# Designing a minibinder for a phage gp6-like head-tail connector protein

The target is a phage gp6-like head-tail connector protein from an Alphaproteobacteria bacterium.

Target sequence: MQLNRITAPAAEPVTLAEAKAHARIDIADDDALITRCIAAAREWVEAETGRALMTQTWRLTLDAWPDGGAVILRRPPVQSVAEIRTFTAGGVAAIWVASNYGLALGREPQALMRVSAAWPVPGRTRAGIEIDITCGYGALPTDVPAVLRQAVLVQTARLYARRGEDEAAAPLDVLAMIAPYRVITL

Starting binder: MKFSLKELKEIFEKTMKMLKEMGASEEDLKDYTDHFIEYVKKNSDFYEEFKEFADEIFEEMVNQ

Modelled complex:
């Protein structure tokens, strides 16, 4: 299984102004640096939780369909599956008709389910299946849980400060704060 | 990473206080409380005791 981001979020879950206020930064000299820290902090929170914060699109690439009849969707919360493609041995894409599949989004792990048709068989044995997923809590920063927005602010301030220092204990306190949001895997 | 009941209580209370100080709404505080209770239910044997504690902290935060 390979997972690649196709469309990055249109906005960050926190603003530059919010990050500056949190870190008590009054000057504009480091605005570009702080903006990069926000993106890095958001990526860190997304990696640590396994979640997408703001609306974004990802591509799951599979070699084969799973035996259990359901595909576990990555980067919750999943909003929709935009398209499913299989590829012939010659690399020609075929779109699997959307009426053939449905989503179980009401609880985690969120899953893609077939309705009644068999899974379409790819002719290409490697990377012959592509699933495009729209995920995230929503398009607005206020759609993101408050604690995850706070984690981005805390981590932004840490990244900004640590360009001159290492903080040995700081990741553990943020990790503890966001632990309830980590995707549970068995 | 497993947490003791004492650690879970400390993390929850500290985070709730931080969210409140930052102006988090009652809805935000409730969401975190419920999510944390579910986390404890799935990852420990402390559900009943933790839930009682967490509900008490939540009520204190919204009744200030």
């Amino acid at each position: 299984m390979q997972l690649n981001r196709i469309t990055a979020p249109a906005a960050e879950p926190v603003t530059l102004a919010e990050a500056k206020a949190h870190a008590r930064i009054d000057i504009a000299d480091d605005d570009a640096l702080i903006t990069r820290c926000i993106a890095a902090a958001r990526e860190w929170v997304e990696a640590e939780t396994g979640r997408a914060l703001m609306t974004q699109t990802w591509r799951l690439t599979l070699d084969a369909w799973p035996d259990g009849g359901a595909v576990i969707l990555r980067r919750p919360p999943v909003q929709s599956v935009a398209e499913i493609r299989t590829f012939t041995a010659g690399g020609v894409a075929a779109i699997w008709v959307a009426s053939n599949y449905g989503l179980a989004l009401g609880r985690e792990p969120q899953a893609l389910m077939r309705v009644s048709a068999a899974w379409p068989v790819p002719g290409r044995t490697r990377a012959g299946i592509e699933i495009d997923i729209t995920c995230g809590y929503g398009a607005l920063p206020t759609d993101v849980p408050a604690v995850l927005r706070q984690a981005v602010l805390v981590q932004t301030a840490r990244l900004y400060a640590r360009r001159g220092e290492d903080e040995a204990a700081a990741p553990l306190d943020v990790l503890a704060m966001i632990a309830p949001y980590r995707v549970i895997t068995l | 990473m497993k947490f003791s009941l004492k650690e879970l209580k400390e993390i929850f209370e500290k985070t709730m206080k931080m969210l409140k100080e930052m102006g988090a709404s009652e809805e935000d505080l409730k969401d975190y409380t419920d999510h944390f209770i579910e986390y404890v239910k799935k990852n420990s044997d402390f559900y009943e005791e933790f839930k009682e504690f967490a509900d008490e902290i939540f009520e204190e935060m919204v009744n200030q």

Every structure and binding outcome here is a computed prediction, with nothing measured at the bench.

## The helices facing Ala146, Gln150 and Tyr181

For this binder, changing Leu19 to Ala, Met22 to Ile, Asp31 to Gly and Phe36 to Gln is predicted to hinder binding greatly. In the parent sequence, Leu19 covers the target's Ala146 and Val147, Met22 lies against Gln150, Asp31 hydrogen-bonds to Tyr181 and Phe36 rests on Pro180. The mutant has no reliable placement on the target. Lost hydrophobic bulk and a helix-weakening glycine are plausible causes.

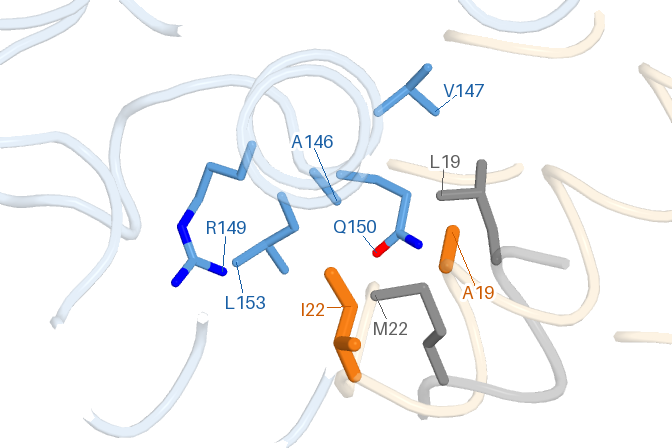
Binder Met22 to Ile and Leu19 to Ala near Ala146, Val147 and Gln150, with old side chains gray, new ones orange and target residues blue. Dashes in these pictures mark polar contacts in a single prediction; the text goes by what most predictions agree on, which may be fewer bonds.

The next mutant takes Thr15 to Trp, Asp28 to Val and Asp31 to Leu, and the computed verdict is strongly destabilizing for binding. The small Thr15 originally meets the target's Met177, while the aspartates reach Ala146 and Tyr181. No convincing complex emerges. Tryptophan may be too large here, and leucine cannot supply Asp31's hydrogen bond.

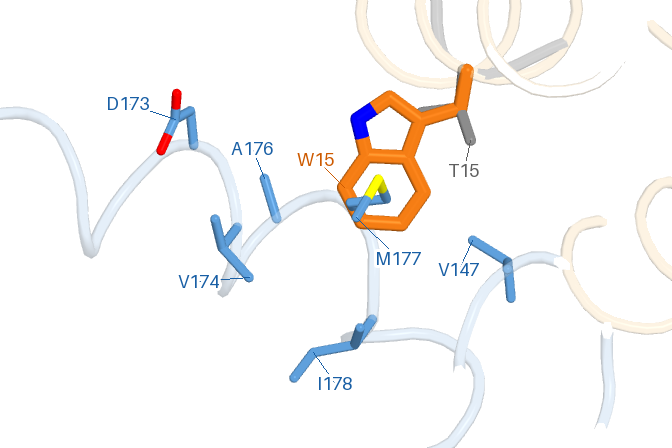
Binder Thr15 to Trp, overlaid on the parent pose near target Val147, Ala176 and Met177.

Checked in silico, Met1 to Phe, Met18 to Trp, Met22 to His and His35 to Phe look like a major downgrade. The parent residues touch the target's Leu172 (Met1), Gln150 (Met18 and Met22), Met177 (Met18) and Tyr181 (His35). Stiff rings may fit poorly where flexible methionines sat, but the mutant's position is too uncertain to tell.

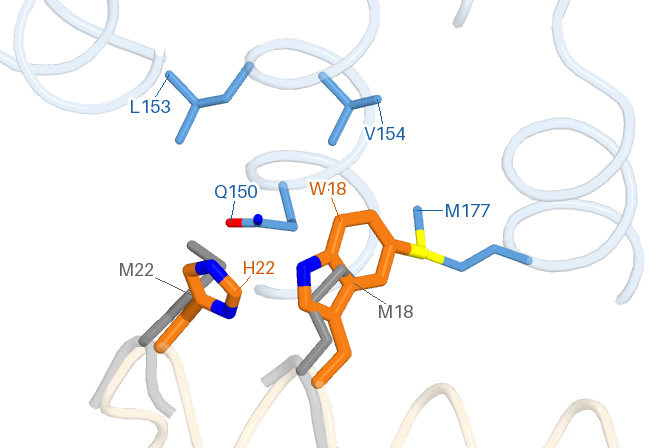
Binder Met18 to Trp and Met22 to His near target Gln150, Leu153 and Met177.

With Phe3 to Ile, Leu19 to Trp and Tyr39 to Phe, predicted affinity is far lower than the parent's. Binder Phe3 normally contacts the target's Ala176, and Tyr39 lies over Ala179 and Pro180. There is no trustworthy new pose. The biggest size change is at position 19, so crowding against Ala146 and Val147 is one candidate.

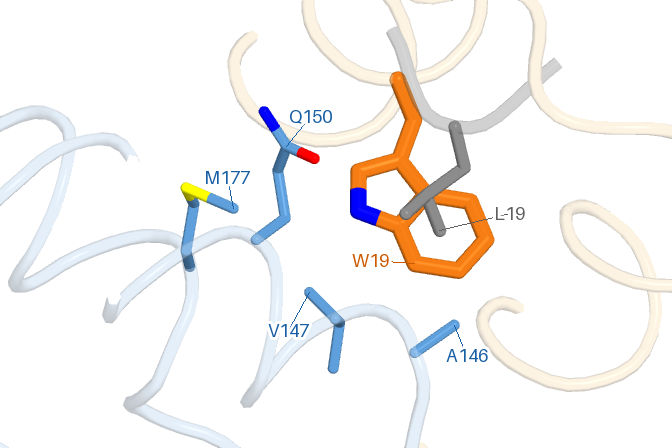
Binder Leu19 to Trp near target Ala146, Val147, Gln150 and Met177.

Changing Met18 to Ser and His35 to Leu has essentially no effect on modelled binding. Ser18 loses the target's Met177 and only grazes Gln150, while Leu35 keeps Tyr181 and adds Pro180. Elsewhere, binder Ile11 gains Asp173, Asp28 leaves Ala146, and Asp31 loses its hydrogen bond to Tyr181. Gains and losses may cancel, and the parent sequence stays.

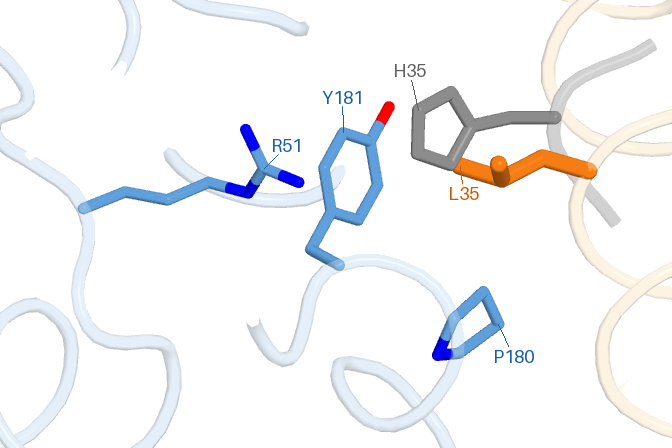
Binder His35 to Leu near target Arg51, Pro180 and Tyr181.

## The N-terminal region and the contacts along the helices

If the binder acquires Phe3 to Leu and Ile11 to Val, the complex is expected to be more stable. Both positions face the target's Ala176, which Val11 still contacts and Leu3 only brushes. Smaller hydrophobic side chains may let the binder settle more comfortably, though no added contact explains the gain. Both replacements enter the parent sequence.

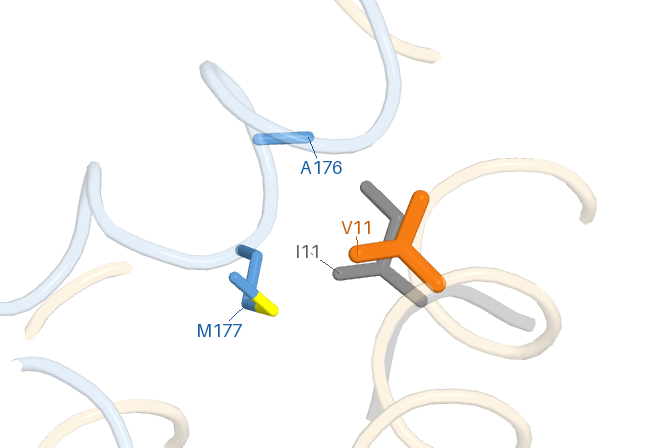
Binder Ile11 to Val near target Ala176 and Met177.

For this new parent, Leu19 to Met, Phe36 to Gln and Tyr39 to Lys are predicted to hinder binding severely. No dependable pose results. The aromatic rings that covered the target's Ala179 and Pro180 give way to flexible polar side chains, which probably suit that nonpolar surface poorly. Methionine may also fit Ala146 and Val147 differently from leucine.

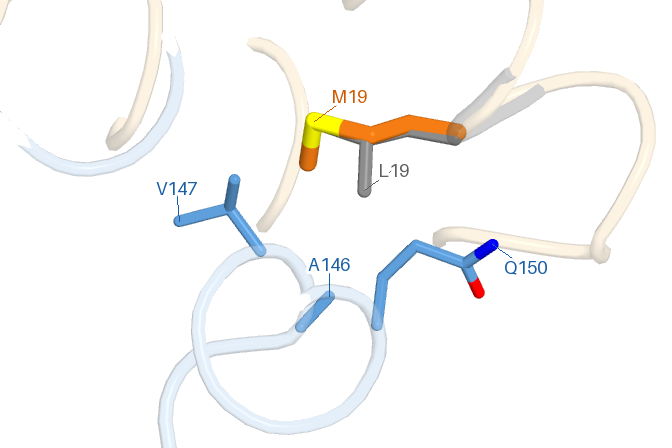
Binder Leu19 to Met, overlaid on the parent pose near target Ala146, Val147 and Gln150.

For Met1 to Leu, Phe46 to Tyr and Phe53 to Tyr, the computed verdict is neutral. In this parent, Met1 touches the target's Ala176, and Leu1 extends that contact to Leu175. Binder positions 46 and 53 make no lasting target contact before or after. The extra packing brings no clear net benefit, and the mutant is set aside.

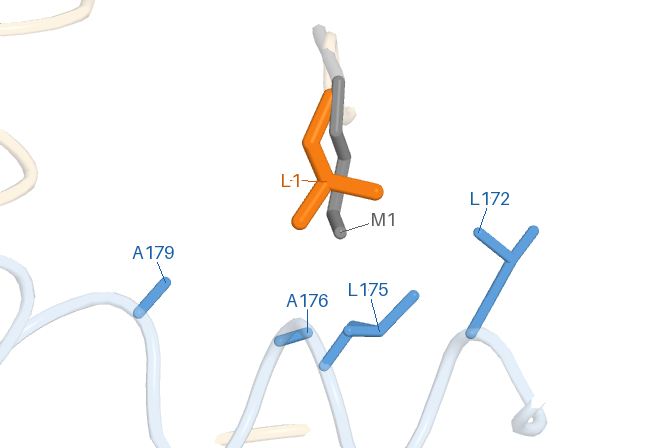
Binder Met1 to Leu near target Leu172, Leu175, Ala176 and Ala179.

In silico, Lys2 to His, Leu8 to Ser and Glu13 to Lys look like an upgrade. None of these binder positions, in the N-terminal loop and first helix, touches the target consistently in either form, so the contacts do not explain the result. All three join the parent sequence.

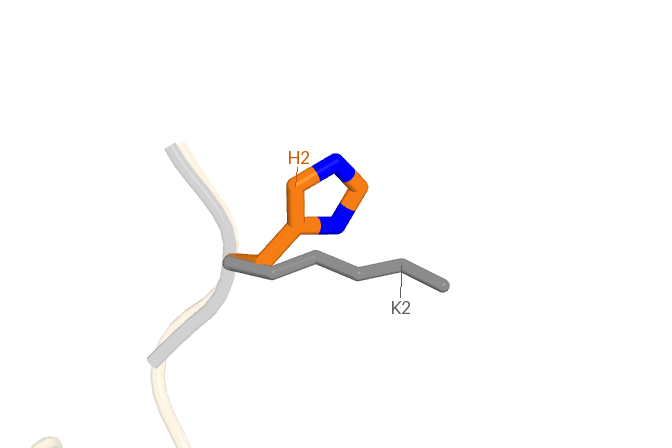
Binder Lys2 to His, with no target residue close enough to draw.

The mutant with Lys14 to Val and Leu19 to His has much lower predicted affinity than its parent. It cannot be placed with confidence. Binder Lys14 had no persistent target contact, which makes a polar ring against the target's Ala146 and Val147 the likelier problem. Valine could also weaken the first helix.

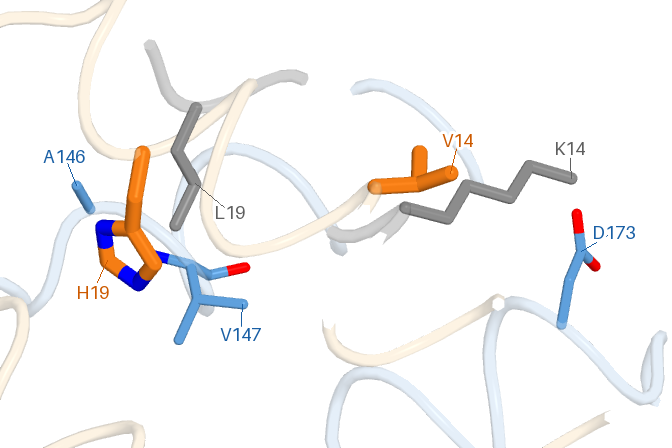
Binder Leu19 to His and Lys14 to Val near target Ala146, Val147 and Asp173.

## The surface around Gln150, Met177 and Pro180

Changing Ala24 to Leu, Asp28 to Ser, Tyr32 to Asp and Phe36 to Ile sharply weakens modelled binding. In the parent, Ala24 skims the target's Ala146, Asp28 rests against it and Phe36 covers Pro180. Tyr32 spans Val147 and Tyr181 while hydrogen-bonding to the Met177 backbone. The mutant finds no credible pose, perhaps because short, charged aspartate can reproduce neither tyrosine's packing nor its reach.

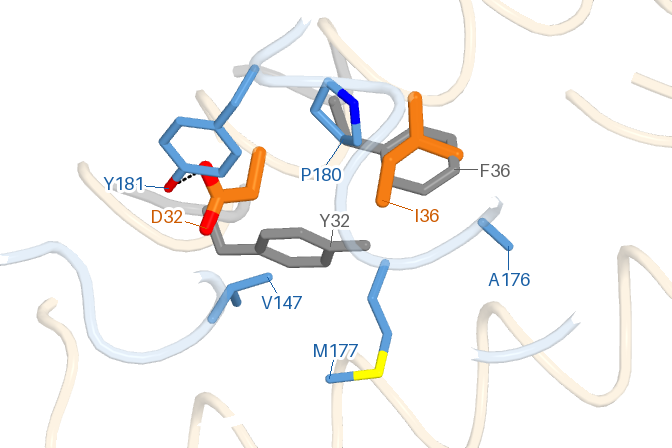
Binder Tyr32 to Asp and Phe36 to Ile near target Val147, Met177, Pro180 and Tyr181.

Assuming the binder takes Thr15 to Gly, Met22 to Asp and Tyr32 to Met, the complex should be far less stable in the prediction. Its arrangement is unresolved. Glycine removes the side chain that met the target's Met177, and aspartate puts a charge beside Gln150. Methionine is hydrophobic but lacks Tyr32's ring and hydroxyl. Any of these could contribute.

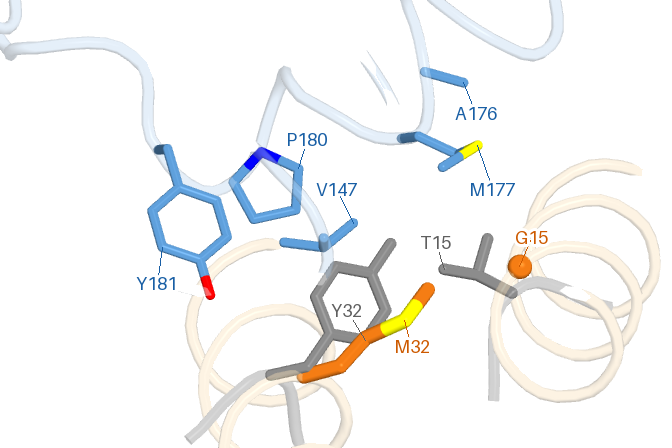
Binder Tyr32 to Met and Thr15 to Gly near target Val147, Met177 and Tyr181.

For this binder, Met1 to Leu, Met22 to Asn, Glu27 to Ala and Phe46 to Tyr are predicted to help binding. Asn22 hydrogen-bonds to the target's Gln150 where methionine simply lay against it, a natural pairing of amides. Leu1 keeps the Leu175 and Ala176 contacts that Met1 has in this parent, positions 27 and 46 have no stable target contact, and Met18 loses Met177. Leu1 and Tyr46 appeared earlier in a neutral mutant, which points toward Asn22 or Ala27 without isolating either. All four are carried forward.

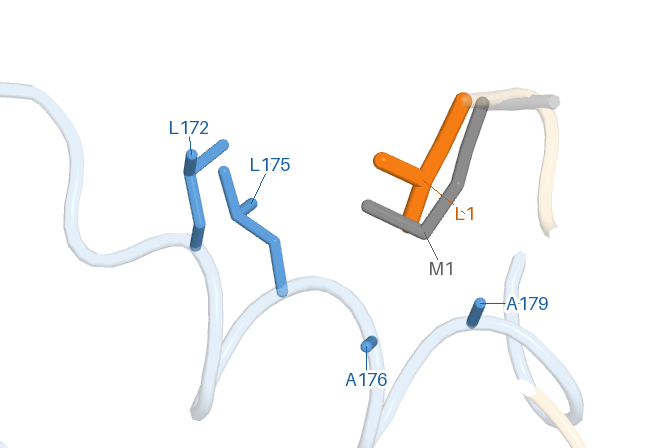
Binder Met1 to Leu near target Leu172, Leu175, Ala176 and Ala179.

For Leu3 to Phe, Ala24 to Lys, Tyr32 to Gln and Tyr39 to Phe, the computed verdict is heavily destabilizing. Gln32 keeps the target's Val147 but loses Tyr181 and the bond to the Met177 backbone. Lys24 contacts Ala146 and hydrogen-bonds to Gln150, yet brings its positive charge near Arg149. Phe3 gains Ala179 as Phe39 loses it, Leu1 leaves the target, and Asp31's hydrogen bond disappears. New contacts from binder Met18, Asn22 and His35 evidently do not compensate. Losing Tyr32 and adding charge repulsion are the likeliest causes.

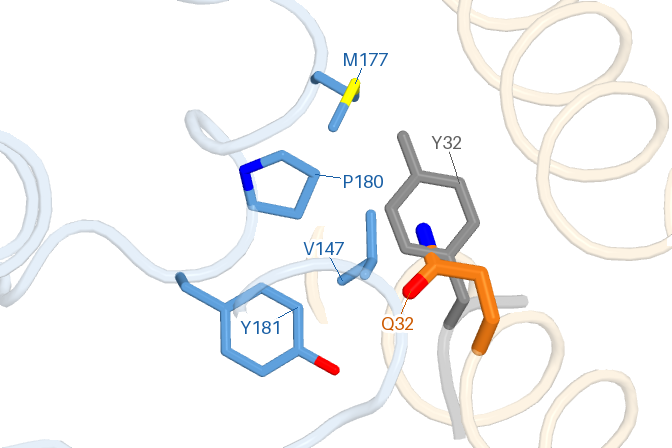
Binder Tyr32 to Gln near target Val147, Met177, Pro180 and Tyr181.

## The edge by Tyr181 and Arg51

Checked computationally, Ser8 to Leu, Val11 to Ile, Glu21 to Ser and His35 to Arg look like a downgrade. Arg35 adds the target's Pro180 and hydrogen-bonds to Tyr181, but sits near the like-charged Arg51. Ile11 still meets Ala176, and positions 8 and 21 have no regular target contact. Binder Met18 regains Met177, while Leu1 loses Leu175 and Leu3 loses Ala176. Repulsion may be responsible, though this mutant also reverses two replacements from earlier improvements.

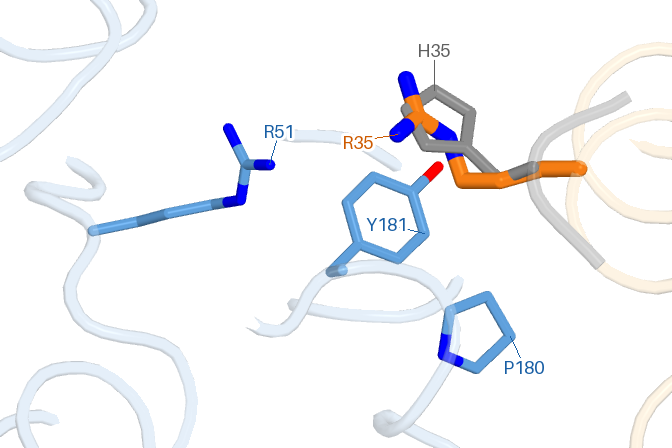
Binder His35 to Arg near target Arg51, Pro180 and Tyr181.

With Asn22 to Ser and His35 to Val, predicted affinity is about the same as the parent's. Ser22 gives up the hydrogen bond to the target's Gln150, and Asp31 loses its bond to Tyr181. Meanwhile Val35 contacts both Pro180 and Tyr181, and Leu19 reaches Gln150. Added packing may offset the lost bonds, and the parent sequence is retained.

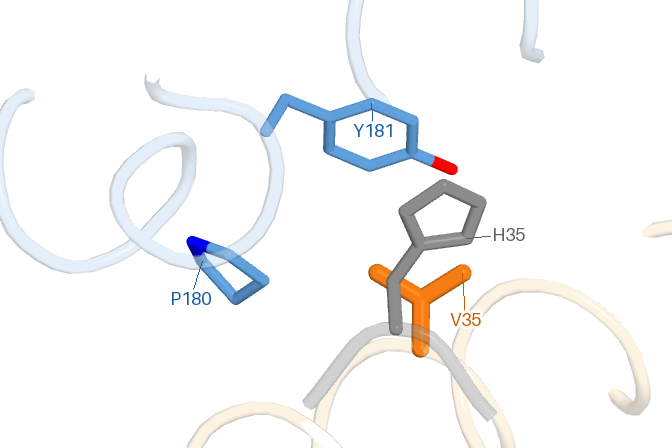
Binder His35 to Val near target Pro180 and Tyr181.

## The whole interface

The best design is the parent sequence that emerged from the Met1 to Leu, Met22 to Asn, Glu27 to Ala and Phe46 to Tyr mutant. It also carries Leu3, Val11, His2, Ser8 and Lys13. It is predicted to bind far better than the start, with a confidently modelled interface.

Final binder: LHLSLKESKEVFKKTMKMLKENGASEADLKDYTDHFIEYVKKNSDYYEEFKEFADEIFEEMVNQ

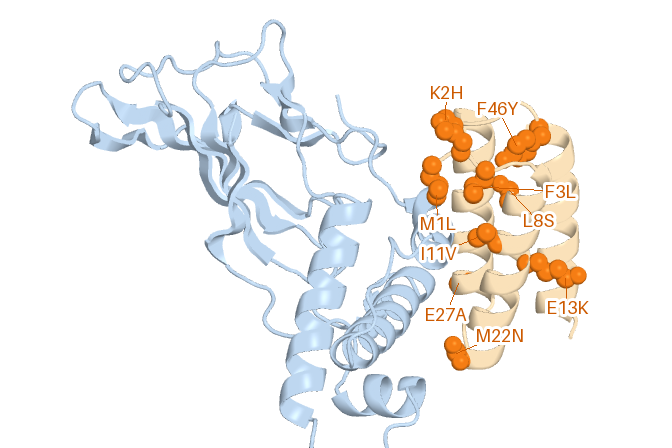
The final complex, with the target pale blue, the binder pale orange and side chains that differ from the start as orange spheres.

The predictions favor a binder that covers the target's mostly nonpolar surface at Ala146, Val147 and Leu175 to Tyr181. That means leucine at binder position 19, tyrosine at 32 for both packing and the Met177 backbone bond, and Phe36 and Tyr39 over Pro180, with a small Thr15 against Met177. Every mutant altering one of these fares much worse, although each carries other replacements too.

Near the target's Ala176, the models favor modest aliphatic side chains at binder positions 1, 3 and 11. Opposite Gln150, Asn22 offers a hydrogen bond, though serine appears tolerable. Position 35 seems to accept histidine, leucine or valine, and Asp31's bond to Tyr181 can be lost without a net penalty. The predictions argue against bulky rings at 15, 18 and 19, against stripping the aromatics from the second helix, and against positive charges at 24 and 35, near the target's Arg149 and Arg51.